Reading the interface of a minibinder against a cyanovirin-N domain protein

The surface this binder covers is a patch of beta strands and neighboring loops on a cyanovirin-N domain-containing protein from Petromyces alliaceus. The strands present aromatic and aliphatic side chains, while the loops mix polar and charged residues with a tryptophan. The binder is a miniprotein of 64 residues.

Target sequence, possibly one domain of the full protein: MRPVNLARAAMVTWALQFGSAVAAERTNWKVEVFLDDLCEQSTGVWIDNHKSGCERLDSLPDIRSIKATGDDLNARCGWNVFACENTECQKGWELQKDICLRVGVGDLKDAIKSYIVVETPCV

Starting binder sequence: MRFIRRIGELELYEEIYPAASPGPPNYLVVYKIFDPETGEMLGMFWTDREDAIEAAERLLRRRQ

Structure prediction before any mutation:
Amino acid sequence: MRPVNLARAAMVTWALQFGSAVAAERTNWKVEVFLDDLCEQSTGVWIDNHKSGCERLDSLPDIRSIKATGDDLNARCGWNVFACENTECQKGWELQKDICLRVGVGDLKDAIKSYIVVETPCV
Amino acid sequence: MRFIRRIGELELYEEIYPAASPGPPNYLVVYKIFDPETGEMLGMFWTDREDAIEAAERLLRRRQ
Repeated sequence: MRPVNLARAAMVTWALQFGSAVAAERTNWKVEVFLDDLCEQSTGVWIDNHKSGCERLDSLPDIRSIKATGDDLNARCGWNVFACENTECQKGWELQKDICLRVGVGDLKDAIKSYIVVETPCV
Repeated sequence: MRFIRRIGELELYEEIYPAASPGPPNYLVVYKIFDPETGEMLGMFWTDREDAIEAAERLLRRRQ
């Protein structure tokens, strides 16, 4: 009969020994867009656990703010999310986890027209 | 993240991400501006290097 405490200790030691080198699966990201400046009136939401291409938002007029959430935002081996001023994801702002970004802040002068989610490096 | 050049007191950096699409190019190149005085990236990004340089130059003029 295997001792339960010994097996648990071996599994914990194994995981700790290799955890820093393991390519961990990233958790879900969520990007949400809003009609108001305060990220309250949702008009679009996307959730996934893989990087995106450039996701166009031009079918949703009058987007005033955007927010990205998820445990792995802005973390090593996680996600970065860019809110873009054009439909081609060529310029804009990096979103900070859980922080509402509205148009007109920090030279974000145009409407939010696309977003892109990228993987951050694990090393 | 790779240092590209100084622009006045600001610094231009390049970051390369694997592209979501499998075809060439297989990567996305992003330019960012760092302010050594605050120790922070400024939040903005561009995919065109010359656009990022021009934006940094505009920021420097506004701070004068």

Every structure and outcome here is computed, and no affinity measurement backs any of them. Each step mutates the parent, meaning the best design so far, and is compared with it. Mutations always refer to the binder.

At the start, binder Tyr17, on the second strand, hydrogen bonds to target Asn80 and lies against target Phe82 and Val118, while binder Ala19 and Ala20 meet the target loop at Lys51 and Ser52. Binder residues 43 to 47, in a loop, run alongside target residues 90 to 94. Binder Lys32 and Arg62 form salt bridges with target Glu94 and Asp107, respectively.

Step 1. The pair p.Pro18Leu/p.Arg62Trp seems, in the prediction, to enhance affinity. On the binder's second strand, Pro18 only grazes target Lys51, whereas Leu18 rests against Lys51 and Glu119 and makes a backbone hydrogen bond with Glu119. Proline lacks an amide hydrogen, so replacing it plausibly lets this strand pair with the target's. Nearby, binder Tyr17 gains contact with target Asn80 and Thr120 and binder Ala20 gains a backbone bond to target Ser52, although binder Val30 leaves target Phe82. In the helix, Trp62 gives up the salt bridge to target Asp107 and finds no steady partner. The contacts point to Leu18, but neither mutation is tested alone. Both are carried forward in the new parent.

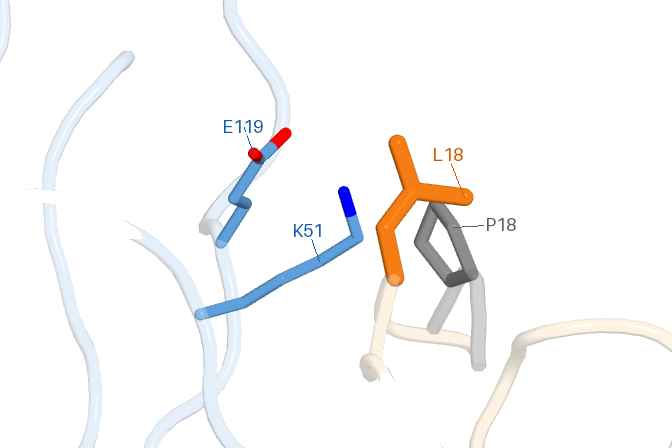
The p.Pro18Leu site with target Lys51 and Glu119, showing, as in all close-ups, the old side chain in gray, the new one in orange and target residues in blue. Here and below, any dashes link polar atoms that lie close in one sampled model; only those that persist from model to model count as bonds in the text.

Step 2. Relative to the parent, p.Phe45Asn is predicted to weaken the association greatly. The parent's Phe45 nestles among target Phe82, Cys84 and the stretch from Cys89 to Trp93, and its backbone hydrogen bonds to that of Gly92. With Asn45, the binder cannot be placed reliably on the target. A small polar amide probably cannot replace the nonpolar surface that the ring buries.

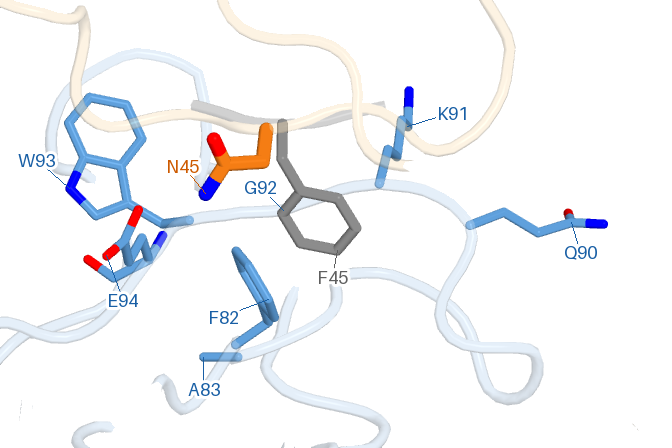
The p.Phe45Asn variant laid onto the parent's pose, with target Phe82, Ala83 and Gln90 through Glu94.

Step 3. If the binder acquires p.Met44Asn, the complex is expected to be about as stable as before. Met44, in the same binder loop, touches target Trp93 and Asp107. Asn44 keeps only Trp93, and binder Tyr17 loses some contact with target Asn80. The same polar residue that is so costly at position 45 is tolerated next door, which suggests that position 44 depends little on a hydrophobic side chain. The parent is kept.

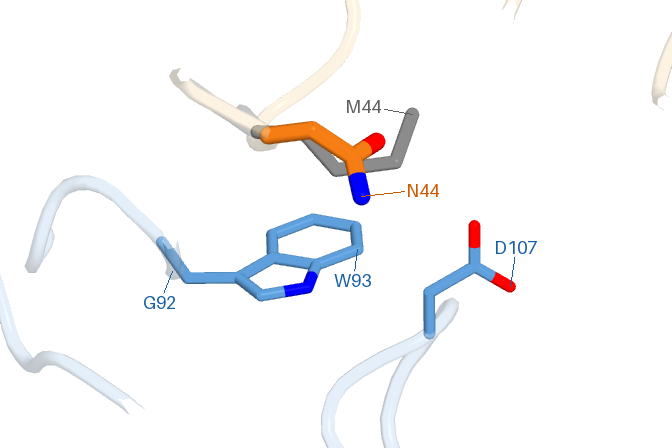
The p.Met44Asn site with target Gly92, Trp93 and Asp107.

Step 4. The pair p.Ser21Val/p.Met44Leu appears to leave predicted affinity essentially intact. Ser21, in the loop after the binder's second strand, has no steady partner, and Val21 merely brushes target Ile116. Leu44, like Asn44, holds target Trp93 and lets go of Asp107, while binder Phe45 slips away from target Cys89. These shifts seem minor, though opposing effects could cancel. Neither mutation is retained.

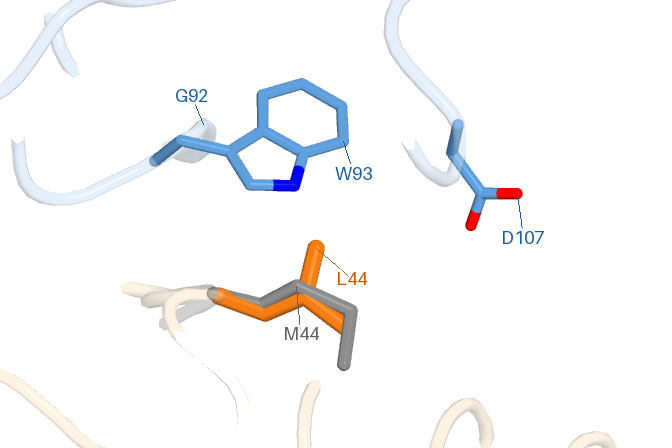
The p.Met44Leu site with target Gly92, Trp93 and Asp107.

Step 5. Compared with the parent, p.Met44Lys weakens the modelled association. Lys44 stays against target Trp93 and trades the Asp107 contact for a salt bridge with target Glu85, but binder Phe45 loses touch with target Cys89 and Gln90. One reading is that reaching Glu85 tugs the loop and unsettles its neighbor. An exposed salt bridge often yields little, because both charges must shed water to form it.

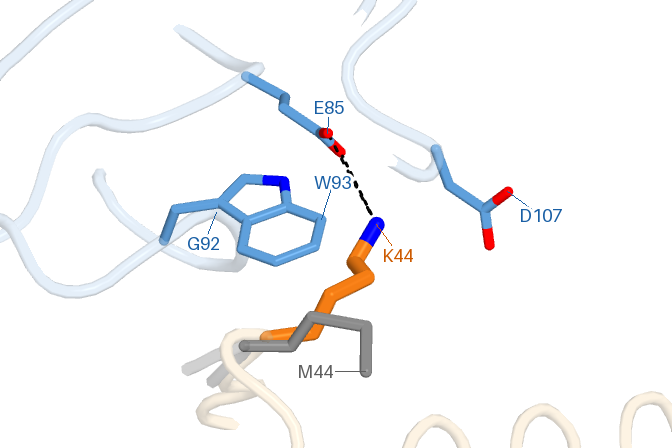
The p.Met44Lys site with target Glu85, Gly92, Trp93 and Asp107.

Step 6. With p.Leu18His/p.Met44Lys, the complex is predicted to be far less stable. Lys44 repeats its salt bridge to target Glu85, with the same losses at binder Phe45. His18 keeps the backbone bond and contact with target Glu119 but no longer reaches target Lys51. Since the drop exceeds that for Lys44 alone, histidine appears to add a cost of its own. Leucine may be better at covering the nonpolar stem of the target lysine.

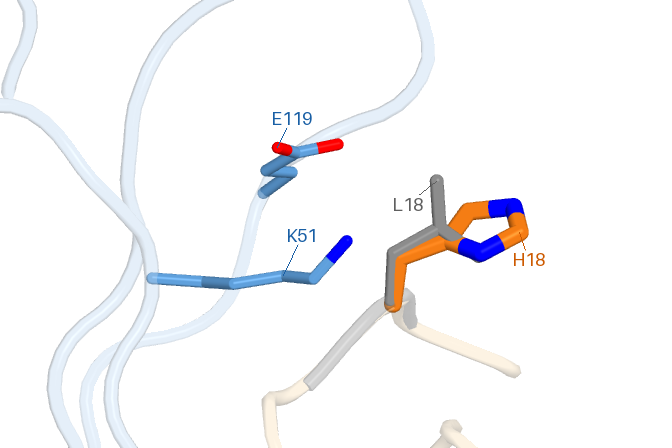
The p.Leu18His site with target Lys51 and Glu119.

Step 7. The pair p.Ala19Pro/p.Gly43Ala seems to diminish computed affinity sharply. In the parent, Ala19 sits on the second strand in light contact with target Lys51, Ser52, Ile116 and Val118; Pro19 makes a hydrogen bond from its backbone to Lys51. Ala43 preserves glycine's backbone bond to target Glu94 and adds contact with target Trp93. Despite these gains, binder Tyr17 loses its hydrogen bond to target Asn80 and its packing with Asn80 and Thr120. Proline may distort the strand, or position 43 may need glycine's flexibility; this step cannot separate the two.

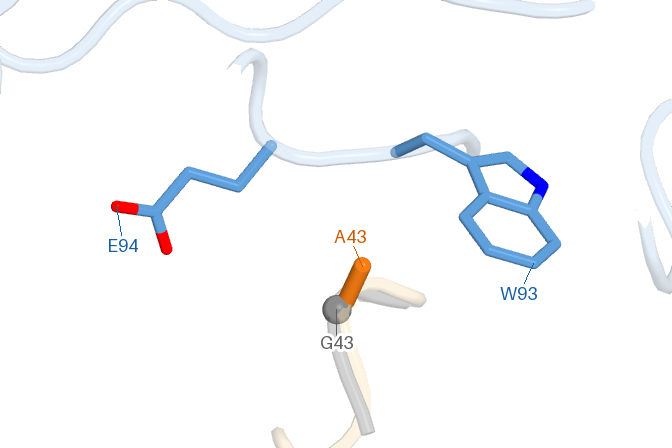
The p.Gly43Ala site with target Trp93 and Glu94.

Step 8. Relative to the parent, p.Ala19Met makes no real difference to the predicted association. Met19 replaces alanine's glancing contacts with firmer packing against target Ile116, while binder Phe45 loses target Cys89. There appears to be room for a long, flexible side chain here, but no net reward for it, so Ala19 stays.

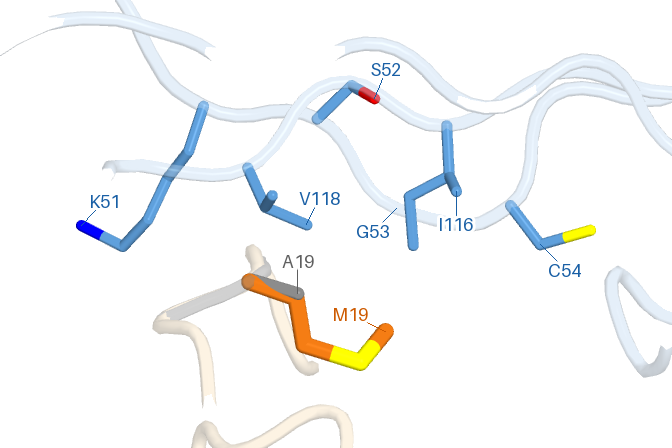
The p.Ala19Met site with target Lys51 through Cys54, Ile116 and Val118.

Step 9. Should the binder acquire p.Phe45Trp, the modelled complex will be much less stable. Trp45 keeps the backbone bond to target Gly92 and still meets target Phe82, Cys89 and Lys91, but it loses Cys84, Gln90 and Trp93. Further off, binder Tyr17 loses its hold on target Asn80 and Thr120. The larger indole probably cannot settle where the phenyl ring does and shifts the whole binder. Together with Asn45, this suggests that the site selects for shape as well as hydrophobicity.

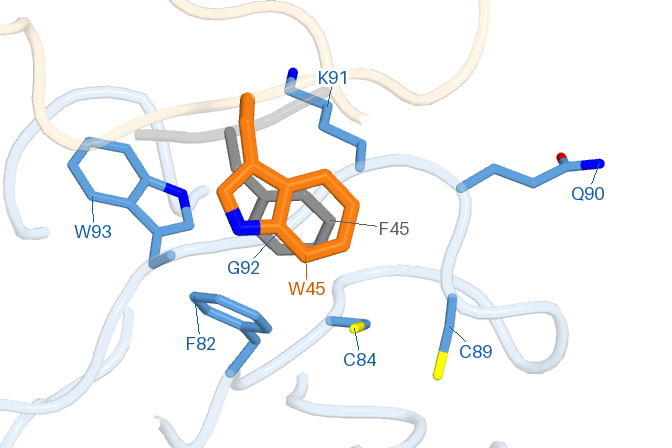
The p.Phe45Trp site with target Phe82, Cys84 and Cys89 through Trp93.

Step 10. The pair p.Ala20Val/p.Trp46Leu appears to cut predicted affinity severely. In the parent, Ala20 fits against target Lys51 and Ser52 and shares a backbone bond with Ser52, while Trp46 lies along target Lys91. The variant has no dependable binding pose, so its contacts cannot be read. A branched valine could crowd the target loop, and leucine lacks the broad aromatic face that suits a lysine side chain. Either or both could be responsible.

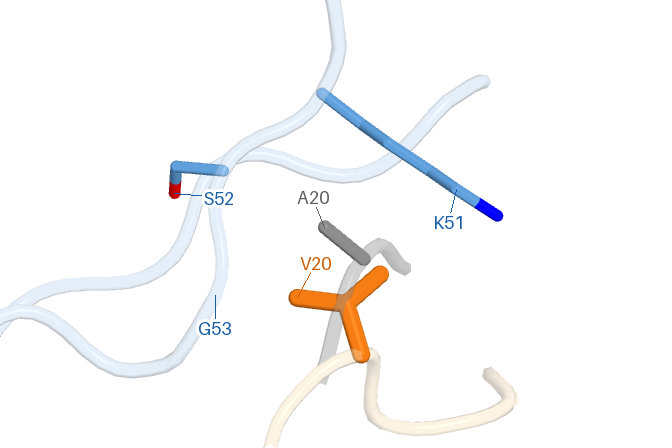
The p.Ala20Val site with target Lys51, Ser52 and Gly53.

Step 11. Against the parent, p.Met44Ser/p.Phe45Val greatly weakens the computed association. Both side chains shrink where the binder meets target Phe82 and the loop bearing Trp93, and no trustworthy pose emerges. Position 44 tolerates asparagine and leucine, whereas position 45 has accepted no substitute, so Val45 is the likelier cause, though it is not isolated. Valine is nonpolar but probably too short to fill the ring's place.

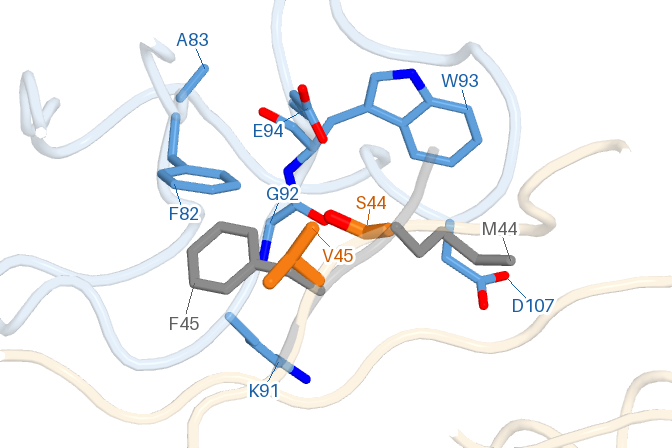
The p.Met44Ser/p.Phe45Val variant laid onto the parent's pose, with target Phe82, Ala83, Lys91 through Glu94 and Asp107.

Step 12. Assuming the binder acquires p.Tyr17Val/p.Gly43Gln, the complex is expected to be far less stable. The parent's Tyr17 spans target Phe82, Val118 and Thr120 and hydrogen bonds to Asn80, and valine offers neither that reach nor a polar group. Gln43 adds bulk where the binder's backbone bonds to target Glu94. The variant's placement is too uncertain to show contacts, and the blame cannot be divided.

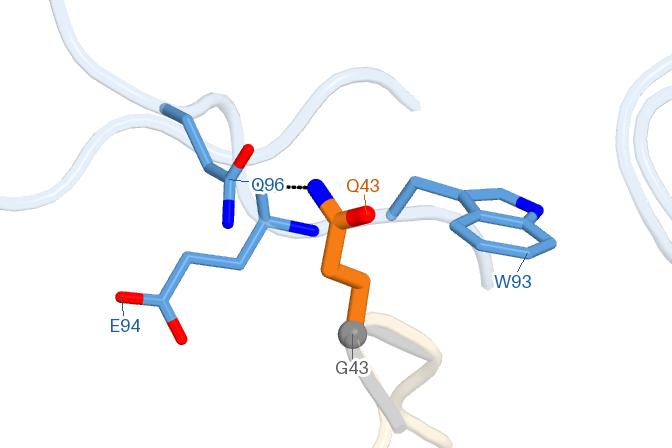
The p.Gly43Gln site with target Trp93, Glu94 and Gln96.

Step 13. The pair p.Glu15Arg/p.Phe45Asn seems to lower modelled affinity drastically. Glu15, on the second strand, makes only fleeting contact with target Pro121, while Phe45 is well enclosed. Again the binder finds no reliable position. Asn45 alone has this effect in step 2, so all we learn about the charge reversal at position 15 is that it does not compensate.

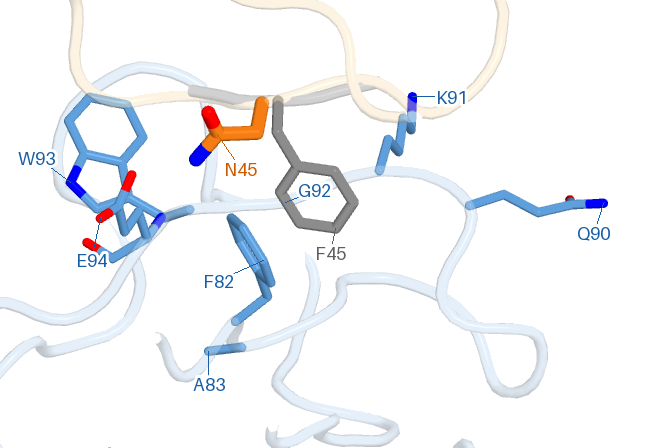
The p.Phe45Asn site, with the variant laid onto the parent's pose beside target Phe82, Ala83 and Gln90 through Glu94.

Step 14. Relative to the parent, p.Ser21Leu is predicted to strengthen the association. Where serine has no lasting contact, Leu21 settles against target Gly53 and Ile116. Leucine extends one carbon further than the valine of step 4, which probably lets it cover nonpolar surface that valine only skims. Binder Phe45 loses target Cys89, as it does in some neutral steps, so that contact looks dispensable. Leu21 joins Leu18 and Trp62 in the new parent.

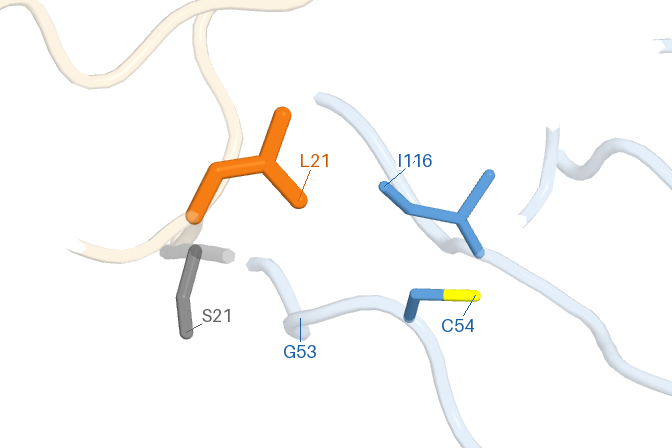
The p.Ser21Leu site with target Gly53, Cys54 and Ile116.

Step 15. With p.Ala20Gly, the computed complex remains about as stable as before. Gly20 loses the methyl group's contacts with target Lys51 and Ser52 but keeps the backbone bond to Ser52. This position therefore seems to contribute mainly through its backbone, which would also fit valine being too bulky in step 10. The parent keeps Ala20.

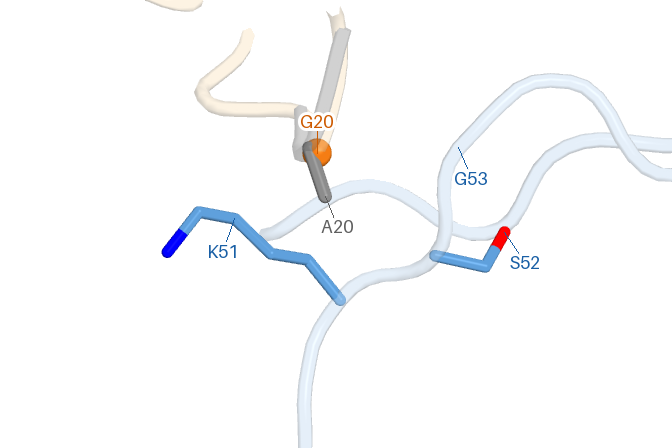
The p.Ala20Gly site with target Lys51, Ser52 and Gly53.

Step 16. The pair p.Ala19Ser/p.Gly43Gln seems to diminish predicted affinity. Ser19 makes the same faint contacts as alanine, with target Lys51, Ser52, Ile116 and Val118. Gln43 keeps the backbone bond to target Glu94 and adds contact with Trp93, while binder Leu21 loses target Gly53. That loss may matter, but the contacts do not reveal which mutation causes it. Gln43 is compatible with a defined pose here, which casts suspicion on Val17 in step 12, although the parents differ. Neither mutation is adopted.

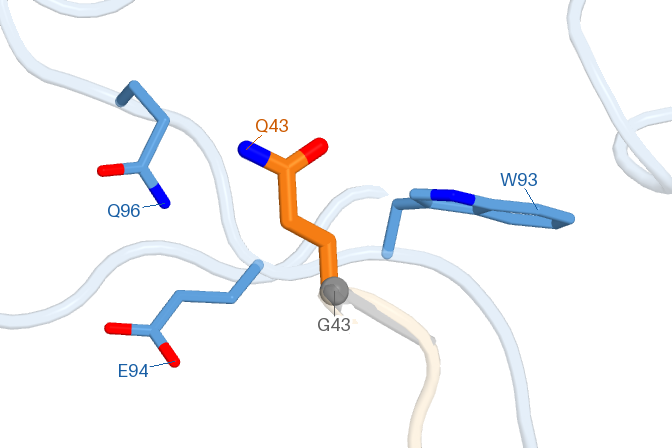
The p.Gly43Gln site with target Trp93, Glu94 and Gln96.

The best design overall is the one from step 14, carrying p.Pro18Leu/p.Ser21Leu/p.Arg62Trp. It is predicted to bind far better than the starting design, and its interface is modelled with confidence.

Final binder sequence: MRFIRRIGELELYEEIYLAALPGPPNYLVVYKIFDPETGEMLGMFWTDREDAIEAAERLLRWRQ

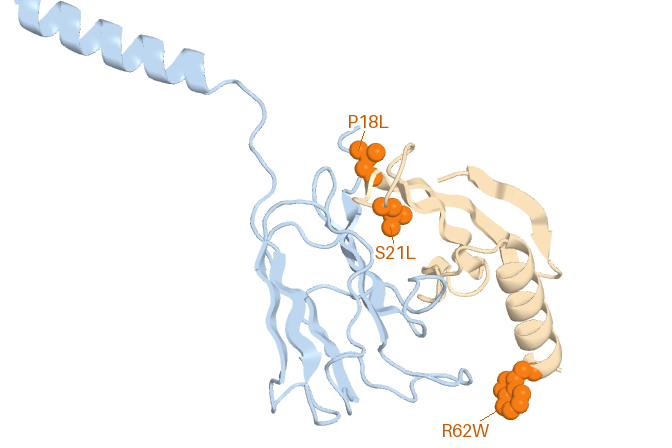
The whole final complex, with the target in pale blue, the binder in pale orange and side chains that differ from the start as orange spheres.

The predictions favor a binder that holds this target along two stretches, each combining backbone hydrogen bonds with fitted side chains. In one, binder Gly43, Phe45 and Thr47 pair with the backbone of target Glu94, Gly92 and Gln90. Phenylalanine at position 45, seated by target Phe82, Cys84 and Trp93, is the clearest requirement. Binder Trp46 covers target Lys91, and binder Lys32 forms a salt bridge with target Glu94, though neither is tested alone. Position 44 accepts methionine, asparagine and apparently leucine.

In the other stretch, the predictions favor keeping tyrosine at 17 for target Asn80, Phe82 and Val118, leucine at 18 for target Lys51 and Glu119, alanine or glycine at 20 beside target Ser52, and leucine at 21 to reach target Gly53 and Ile116. Position 19 takes alanine or methionine. Binder Leu28, never varied, also covers target Phe82, Ile116 and Val118.

The predictions argue against asparagine, tryptophan and probably valine at 45, lysine at 44, and histidine at 18. Shrinking Tyr17 or Trp46, enlarging Ala20 or Gly43, and placing proline or serine at 19 all call for caution, though each is seen only alongside another mutation. Throughout, an added contact tends to be favored only when the existing hold around binder Tyr17 and Phe45 is largely preserved.